Side-chain substitutions in a minibinder for an M48 family metallopeptidase

The starting design is a 75-residue minibinder modelled against strands and helices of an M48 family metallopeptidase from the Parcubacteria group. Every structure and binding effect described here is a computational prediction, not a measurement.

Target sequence, possibly a single domain: MRRIFKIINGRLYYISRVKRRKVASSATRRRGGKRSLNYIKYKKDAATLVKERLEHFNTFYNFKYGRVAIRNQKTRWGSCSKKGNLNFNYKIVLLTSKQANYIIVHELCHLKEFNHSQRFWDLVAKVVPDYKEVRSSLRTNGLHLR

Starting binder: MTKEEIKQEVLEIARENGGVEIPGPKFDLLLTKDGKLFIEIFKPDGPTKRELTKEEAEKYWEKILEKVKKRREKQ

Structure prediction before any mutation:
Amino acid sequence: MRRIFKIINGRLYYISRVKRRKVASSATRRRGGKRSLNYIKYKKDAATLVKERLEHFNTFYNFKYGRVAIRNQKTRWGSCSKKGNLNFNYKIVLLTSKQANYIIVHELCHLKEFNHSQRFWDLVAKVVPDYKEVRSSLRTNGLHLR
Amino acid sequence: MTKEEIKQEVLEIARENGGVEIPGPKFDLLLTKDGKLFIEIFKPDGPTKRELTKEEAEKYWEKILEKVKKRREKQ
Repeated sequence: MRRIFKIINGRLYYISRVKRRKVASSATRRRGGKRSLNYIKYKKDAATLVKERLEHFNTFYNFKYGRVAIRNQKTRWGSCSKKGNLNFNYKIVLLTSKQANYIIVHELCHLKEFNHSQRFWDLVAKVVPDYKEVRSSLRTNGLHLR
Repeated sequence: MTKEEIKQEVLEIARENGGVEIPGPKFDLLLTKDGKLFIEIFKPDGPTKRELTKEEAEKYWEKILEKVKKRREKQ
């Protein structure tokens, strides 16, 4: 029997059929020549994870944020604009919950503290007290947090 | 596939992988290789983990199985 679940870094997900985007086919080309099949495959799962966890974690901070988007950036796990728009790399779905939660909390805290001051880290530590260990574990992935 | 068949597949996956995380919106469910369910709640001062009671485990299994059944009906 065909399996109905997949495991991503110890997490159980429902298998979704990989579909070619009908609208994206009109573009047919991407800069650099490759389609982001992994981005397409995981974007929806990443969006669900981020939306649900962001809403949950924000119950502890009560910050206001604008748009939330999933990206395929080569160098960054996430970002927070001055307008409060949040972006997250789709690869967040490939991390452990501990790592993913840290990234979400990190960007959420930038709504209040835009730099990496002690005040910023105090905010992060309220929800992720072991953030130093989690941050260190992310360095091997070749992506960065600001 | 019946709900019982889906549950047995999840249990088998947990045995094969030494346990699995089942993500929720405010928590993870942690299914051990022995079929026990723990809940890991994300909150201030870090997550807390405890084993579900029998009644809680039945409730969460029903939620998991209902969600999967609905997804299969859409496909």

The binder's first helix lies on target I4, F5, I7 and L12, its first strand pairs with the target backbone, and its second helix meets target Y14. Binder D28 forms a salt bridge with target R53, while binder F42 reaches from a loop to the target's helices. Each variant is compared with the parent, the best design so far, and substitutions always refer to the binder.

The first variant combines E21L and K43D and is predicted to bind more weakly. Binder E21, on the first strand, makes backbone hydrogen bonds with target G10 and L12 and rests against R11, whereas binder K43 only grazes target F60 and V127. The variant cannot be placed reliably. Losing an acid beside an arginine may hurt, but neither substitution is tested alone.

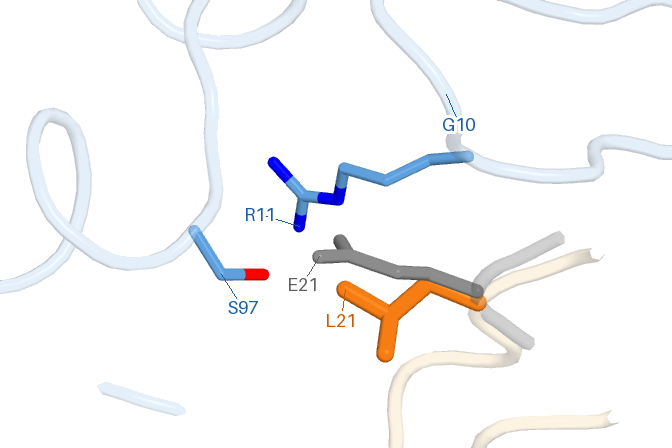
E21L laid onto the parent's pose near target G10, R11 and S97, with the old side chain gray, the new one orange and target residues blue. The close-ups each come from a single predicted structure, whose polar contacts are dashed; some don't hold up in repeat predictions, and the text doesn't count them.

V20I, on the first strand, is favored by the calculation. Valine touches target I7, while isoleucine settles against target L12. Its extra carbon plausibly fits this hydrophobic surface better. The variant becomes the parent.

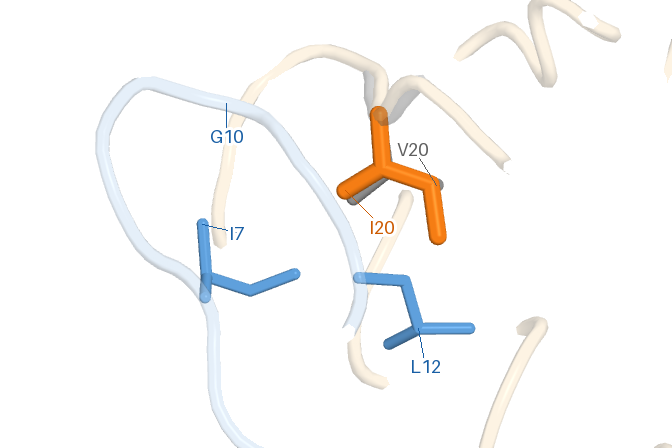
V20I beside target I7, G10 and L12.

Together, I20K and F42S are predicted to diminish binding sharply, and no dependable pose emerges. In the parent, binder I20 contacts target L12, and binder F42 lies against target R53 and F57. A charge at the first site and a small polar group at the second probably remove hydrophobic contact, although their shares of the loss cannot be separated.

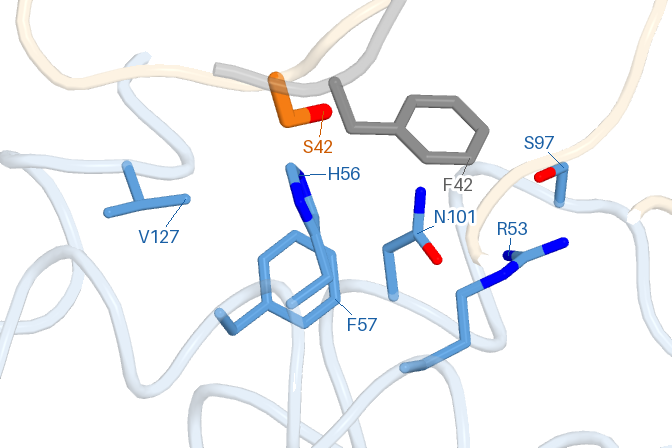
F42S with target R53, H56, F57 and N101.

E9Q with F42W leaves predicted binding about the same. In the first helix, glutamine keeps the glutamate's contact with target F5 and adds hydrogen bonds to the backbone of target R2 and I4. Tryptophan stays on target F57 but trades R53 for K98, N101 and V128. Gains and losses may cancel, and neither substitution is kept.

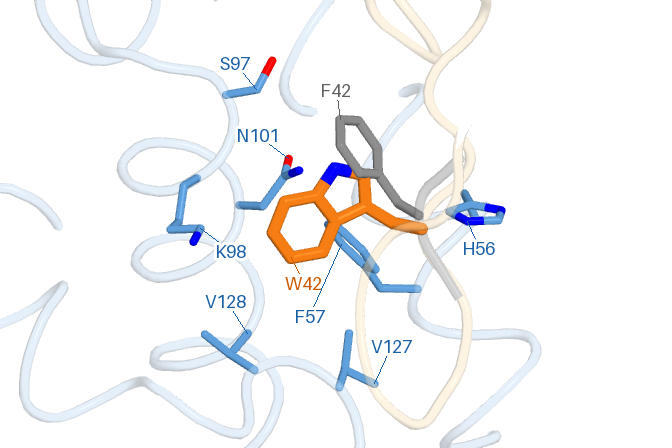
F42W among target H56, F57, K98, N101 and V128.

The pair P25H and R72L is disfavored by the calculation. Binder position 25 still touches target E52, and binder position 72, in the second helix, still touches target I4, so the contacts do not explain the decline. One possibility is that proline helps hold its loop in shape.

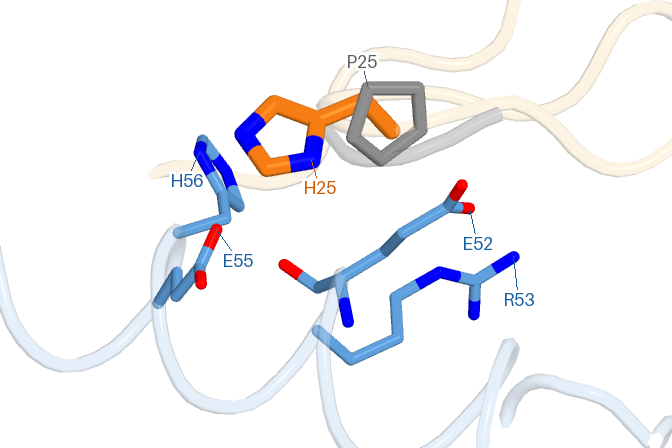
P25H near target E52, R53, E55 and H56.

E12D makes no appreciable difference to computed binding. Neither acid has a lasting target contact from this spot on the first helix, so shortening the side chain presumably matters little. The parent keeps E12.

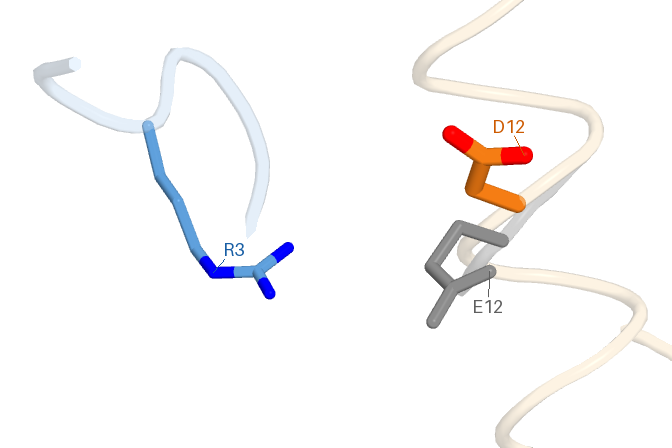
E12D shown with target R3.

With E21K, the design is predicted to bind much more weakly. The parent's glutamate lies against target G10 and R11 where the backbones pair, but the lysine variant has no well-defined placement. Repulsion from this basic stretch of the target is a reasonable inference, consistent with the earlier decline when leucine replaces the acid as part of a pair.

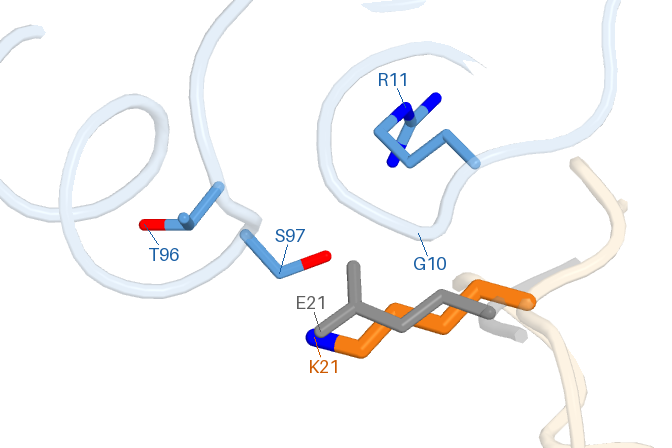
E21K near target G10, R11, T96 and S97.

F42L is predicted to diminish binding. Phenylalanine covers target R53 and F57 while its backbone hydrogen-bonds to target H56; with leucine, the pose is uncertain. Hydrophobicity alone seems insufficient here, perhaps because a flat ring fits against arginine and phenylalanine better than a branched chain does.

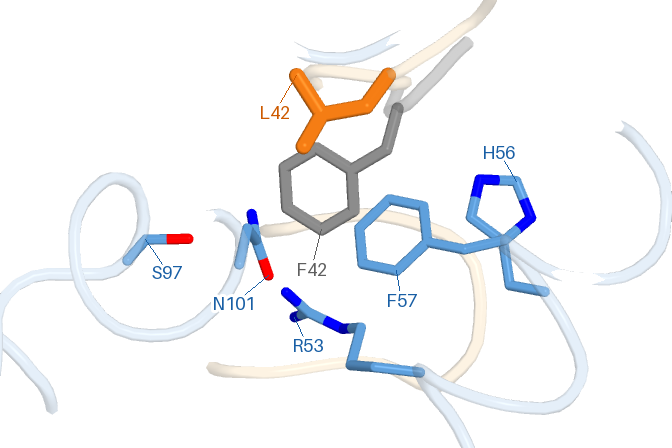
F42L beside target R53, H56 and F57.

The calculation is essentially indifferent to K26R. Both side chains lean on target H56 from a binder loop, as might be expected of two long, positively charged residues. Elsewhere, binder Q75 loses a contact with target R17 at no evident cost. Lysine stays.

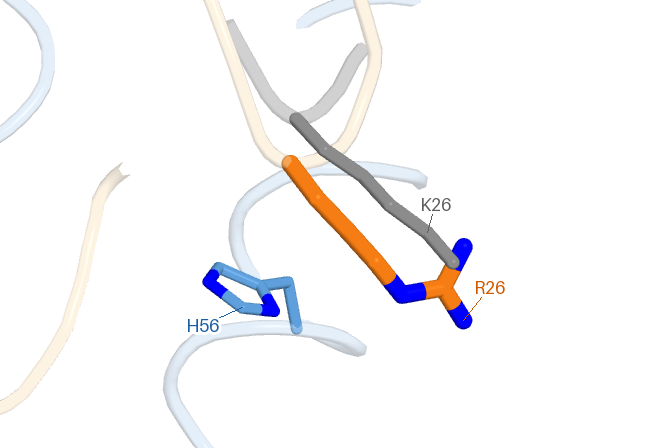
K26R next to target H56.

At the same position, K26I is disfavored by the calculation. Isoleucine keeps the contact with target H56 and gains a backbone hydrogen bond to target R53, and binder F27 now meets target H56 and F57. However, binder G24 and D28 lose hydrogen bonds to target R53 and S97, respectively, and binder P25 leaves target E52. Branching close to the backbone may push the loop into a less useful shape.

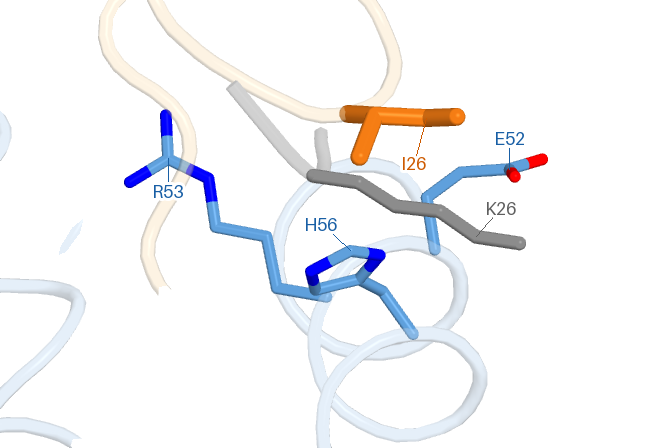
K26I with target E52, R53 and H56, the parent laid onto the variant's pose.

Q75H has little effect on predicted binding. The terminal glutamine touches target S16 and R17 and hydrogen-bonds to the latter's backbone, while histidine retains only the packing against R17. Contacts at a chain end, which is often mobile, may be worth little. The parent is unchanged.

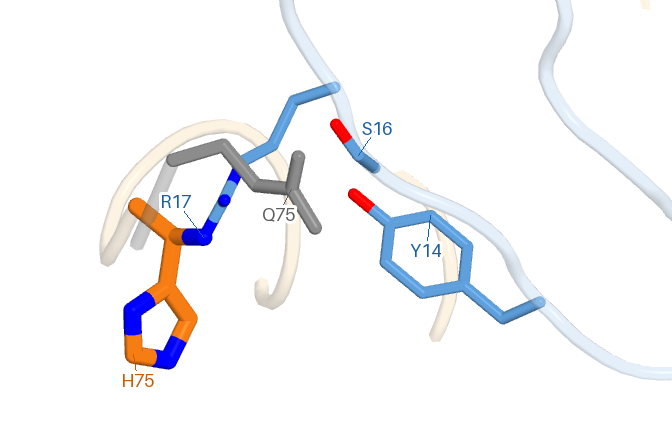
Q75H near target Y14, S16 and R17.

A variant carrying I22P and F27A is predicted to bind far more weakly, and its position on the target is unresolved. In the parent, binder I22 rests on target L12, and binder F27, on the second strand, only brushes target R53. Proline lacks a backbone NH and could distort the first strand, while losing the ring could loosen the binder's fold. Either or both may be responsible.

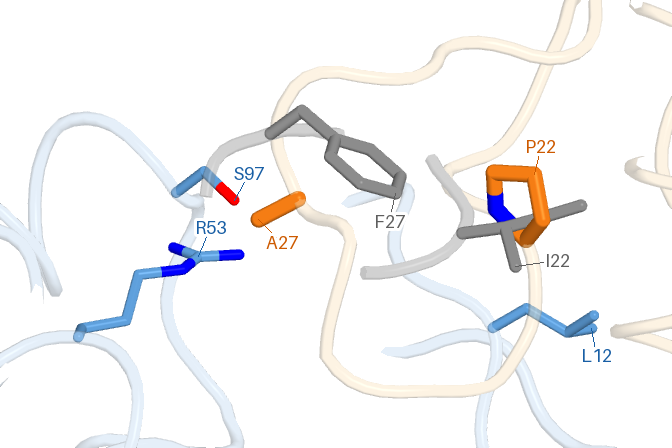
I22P and F27A laid onto the parent's pose, with target L12, R53 and S97.

F42Y is disfavored by the calculation. Tyrosine preserves the backbone hydrogen bond to target H56 and the contact with F57, but leaves target R53 for N101 and V127. The added hydroxyl may displace the ring or be costly to bury. A new salt bridge between binder D28 and target R11 apparently does not compensate.

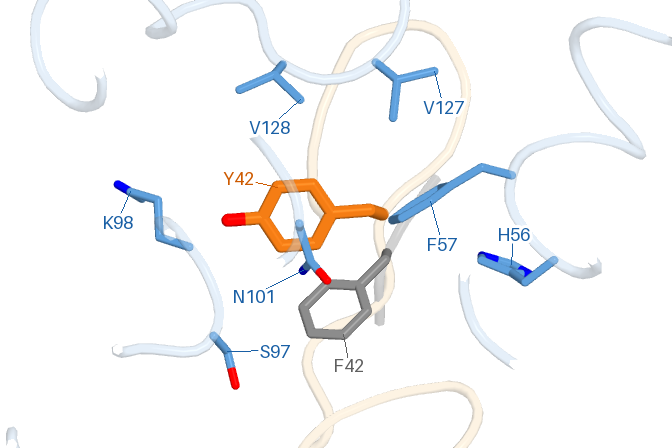
F42Y among target H56, F57, N101 and V127.

Combining V10L with R71Q is predicted to boost binding greatly. The binder shifts on the target: position 10, in the first helix, moves from target F5 and L12 to I7, and position 71, in the second, moves from target Y14 to G10 and R11. Binder N17 gains target F5, and binder I20 exchanges target L12 for F5 and K6, while binder I6 and I13 give up target F5 and I7, respectively. The larger leucine may seat the helix better, and neutral glutamine may suit a basic surface better than arginine, but neither effect is isolated. Both substitutions join V20I in the parent.

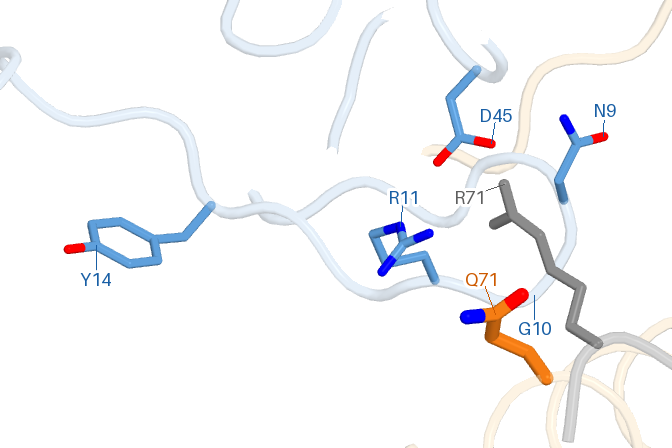
R71Q with target N9, G10, R11 and Y14.

Against this new parent, K26H with V68I is predicted to bind about equally well. Histidine touches target H56 as lysine does, and isoleucine, in the second helix, keeps valine's contacts with target I7 and G10. Neither finds a new partner, and binder Q71 loses target R11. The pair is not carried forward.

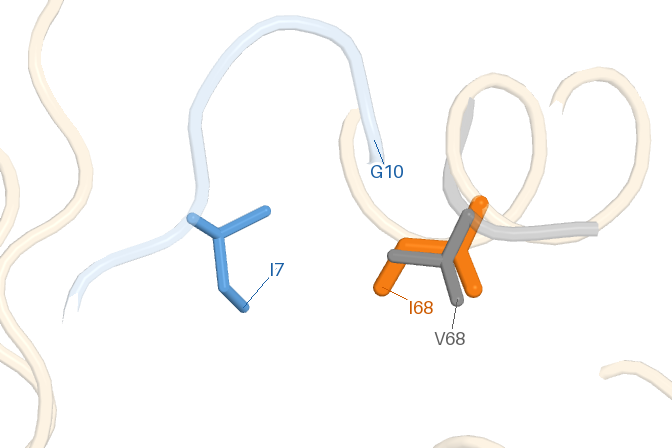
V68I beside target I7 and G10.

P23N is predicted to make the design bind more tightly. Proline, on the first strand, touches target I8 and L49 but cannot donate a backbone hydrogen bond. Asparagine keeps the I8 contact, pairs its backbone with target I7, and hydrogen-bonds to target K6 and S97. The added strand pairing and polar contacts likely outweigh the backbone hydrogen bonds to target R53 that binder P25 and F27 give up. N23 enters the parent.

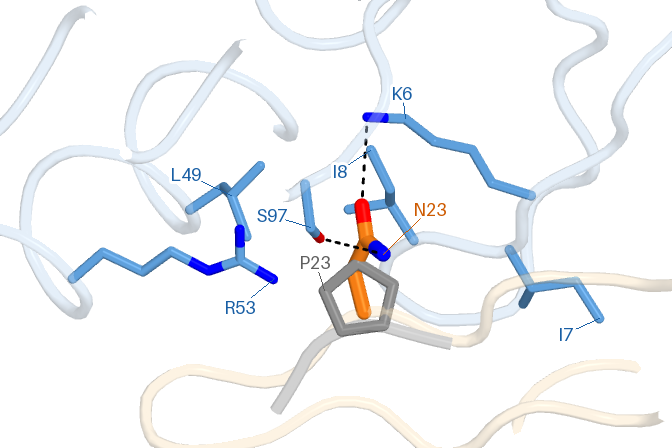
P23N among target K6, I7, I8, L49 and S97.

F42D is strongly disfavored by the calculation. Aspartate still reaches target H56 and F57 and adds a hydrogen bond to target N101, but the packing against target R53 disappears. Hydrogen bonds from binder E21, N23 and D45 to target S97, K6 and K126, respectively, are lost too. A small charged group probably fills the ring's place poorly and unsettles the wider interface.

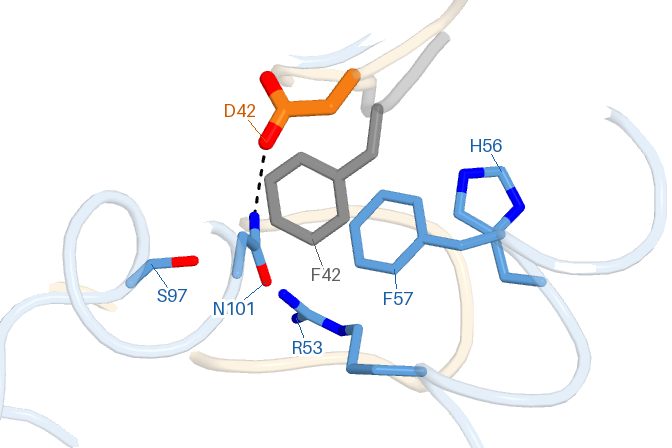
F42D with target R53, H56, F57 and N101.

N17W together with I20M leaves predicted binding roughly level. In the first helix, asparagine touches only target F5, whereas tryptophan also reaches R3, I4 and Y14. Methionine keeps isoleucine's contacts with target F5 and I7 but loses K6. The broader coverage may add little or be offset by the more flexible methionine, and the parent stands.

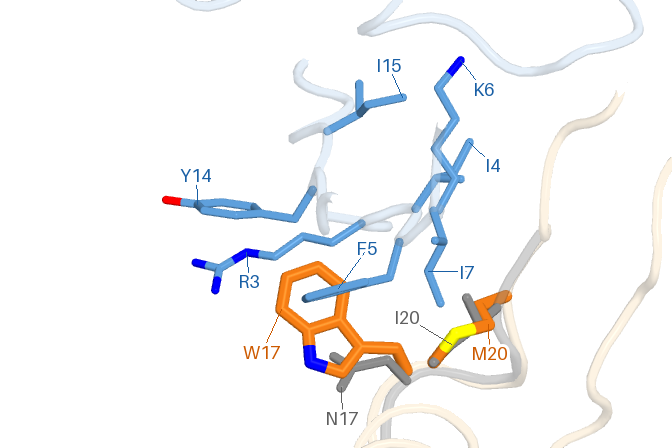
N17W and I20M near target R3, I4, F5, K6, I7 and Y14.

The best design overall carries V10L, V20I, P23N and R71Q, and is predicted to bind far more tightly than the starting design.

Final binder: MTKEEIKQELLEIARENGGIEINGPKFDLLLTKDGKLFIEIFKPDGPTKRELTKEEAEKYWEKILEKVKKQREKQ

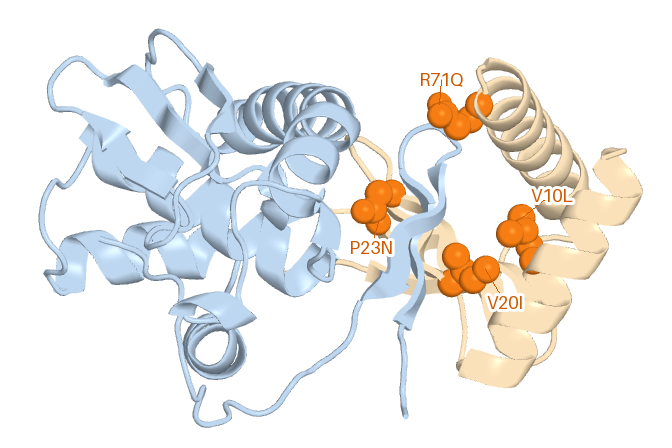
The final complex, with the target pale blue, the binder pale orange and side chains that differ from the start as orange spheres.

The predictions favor a binder that pairs a strand with target F5 through I7 and covers the nearby hydrophobic side chains. On the binder, that means isoleucine at 20 and 22, glutamate at 21, and asparagine at 23, where both backbone and side chain can form hydrogen bonds. Leucine at 10 and glutamine at 71 are favored as a pair. A positive charge at 21 is best avoided, as, probably, is proline within this strand.

On the target's helices, the predictions favor phenylalanine at binder position 42, against target R53 and F57. Leucine, tyrosine and especially aspartate fare worse, while tryptophan appears tolerated in the one pairing tried. Binder D28 retains its salt bridge to target R53, though no substitution tests it. Binder position 26, beside target H56, accepts lysine, arginine or apparently histidine, but isoleucine is disfavored. The changes tried at binder positions 12 and 75 matter little, so the modelled priorities are a well-paired strand, close hydrophobic packing around it and an aromatic ring seated at 42.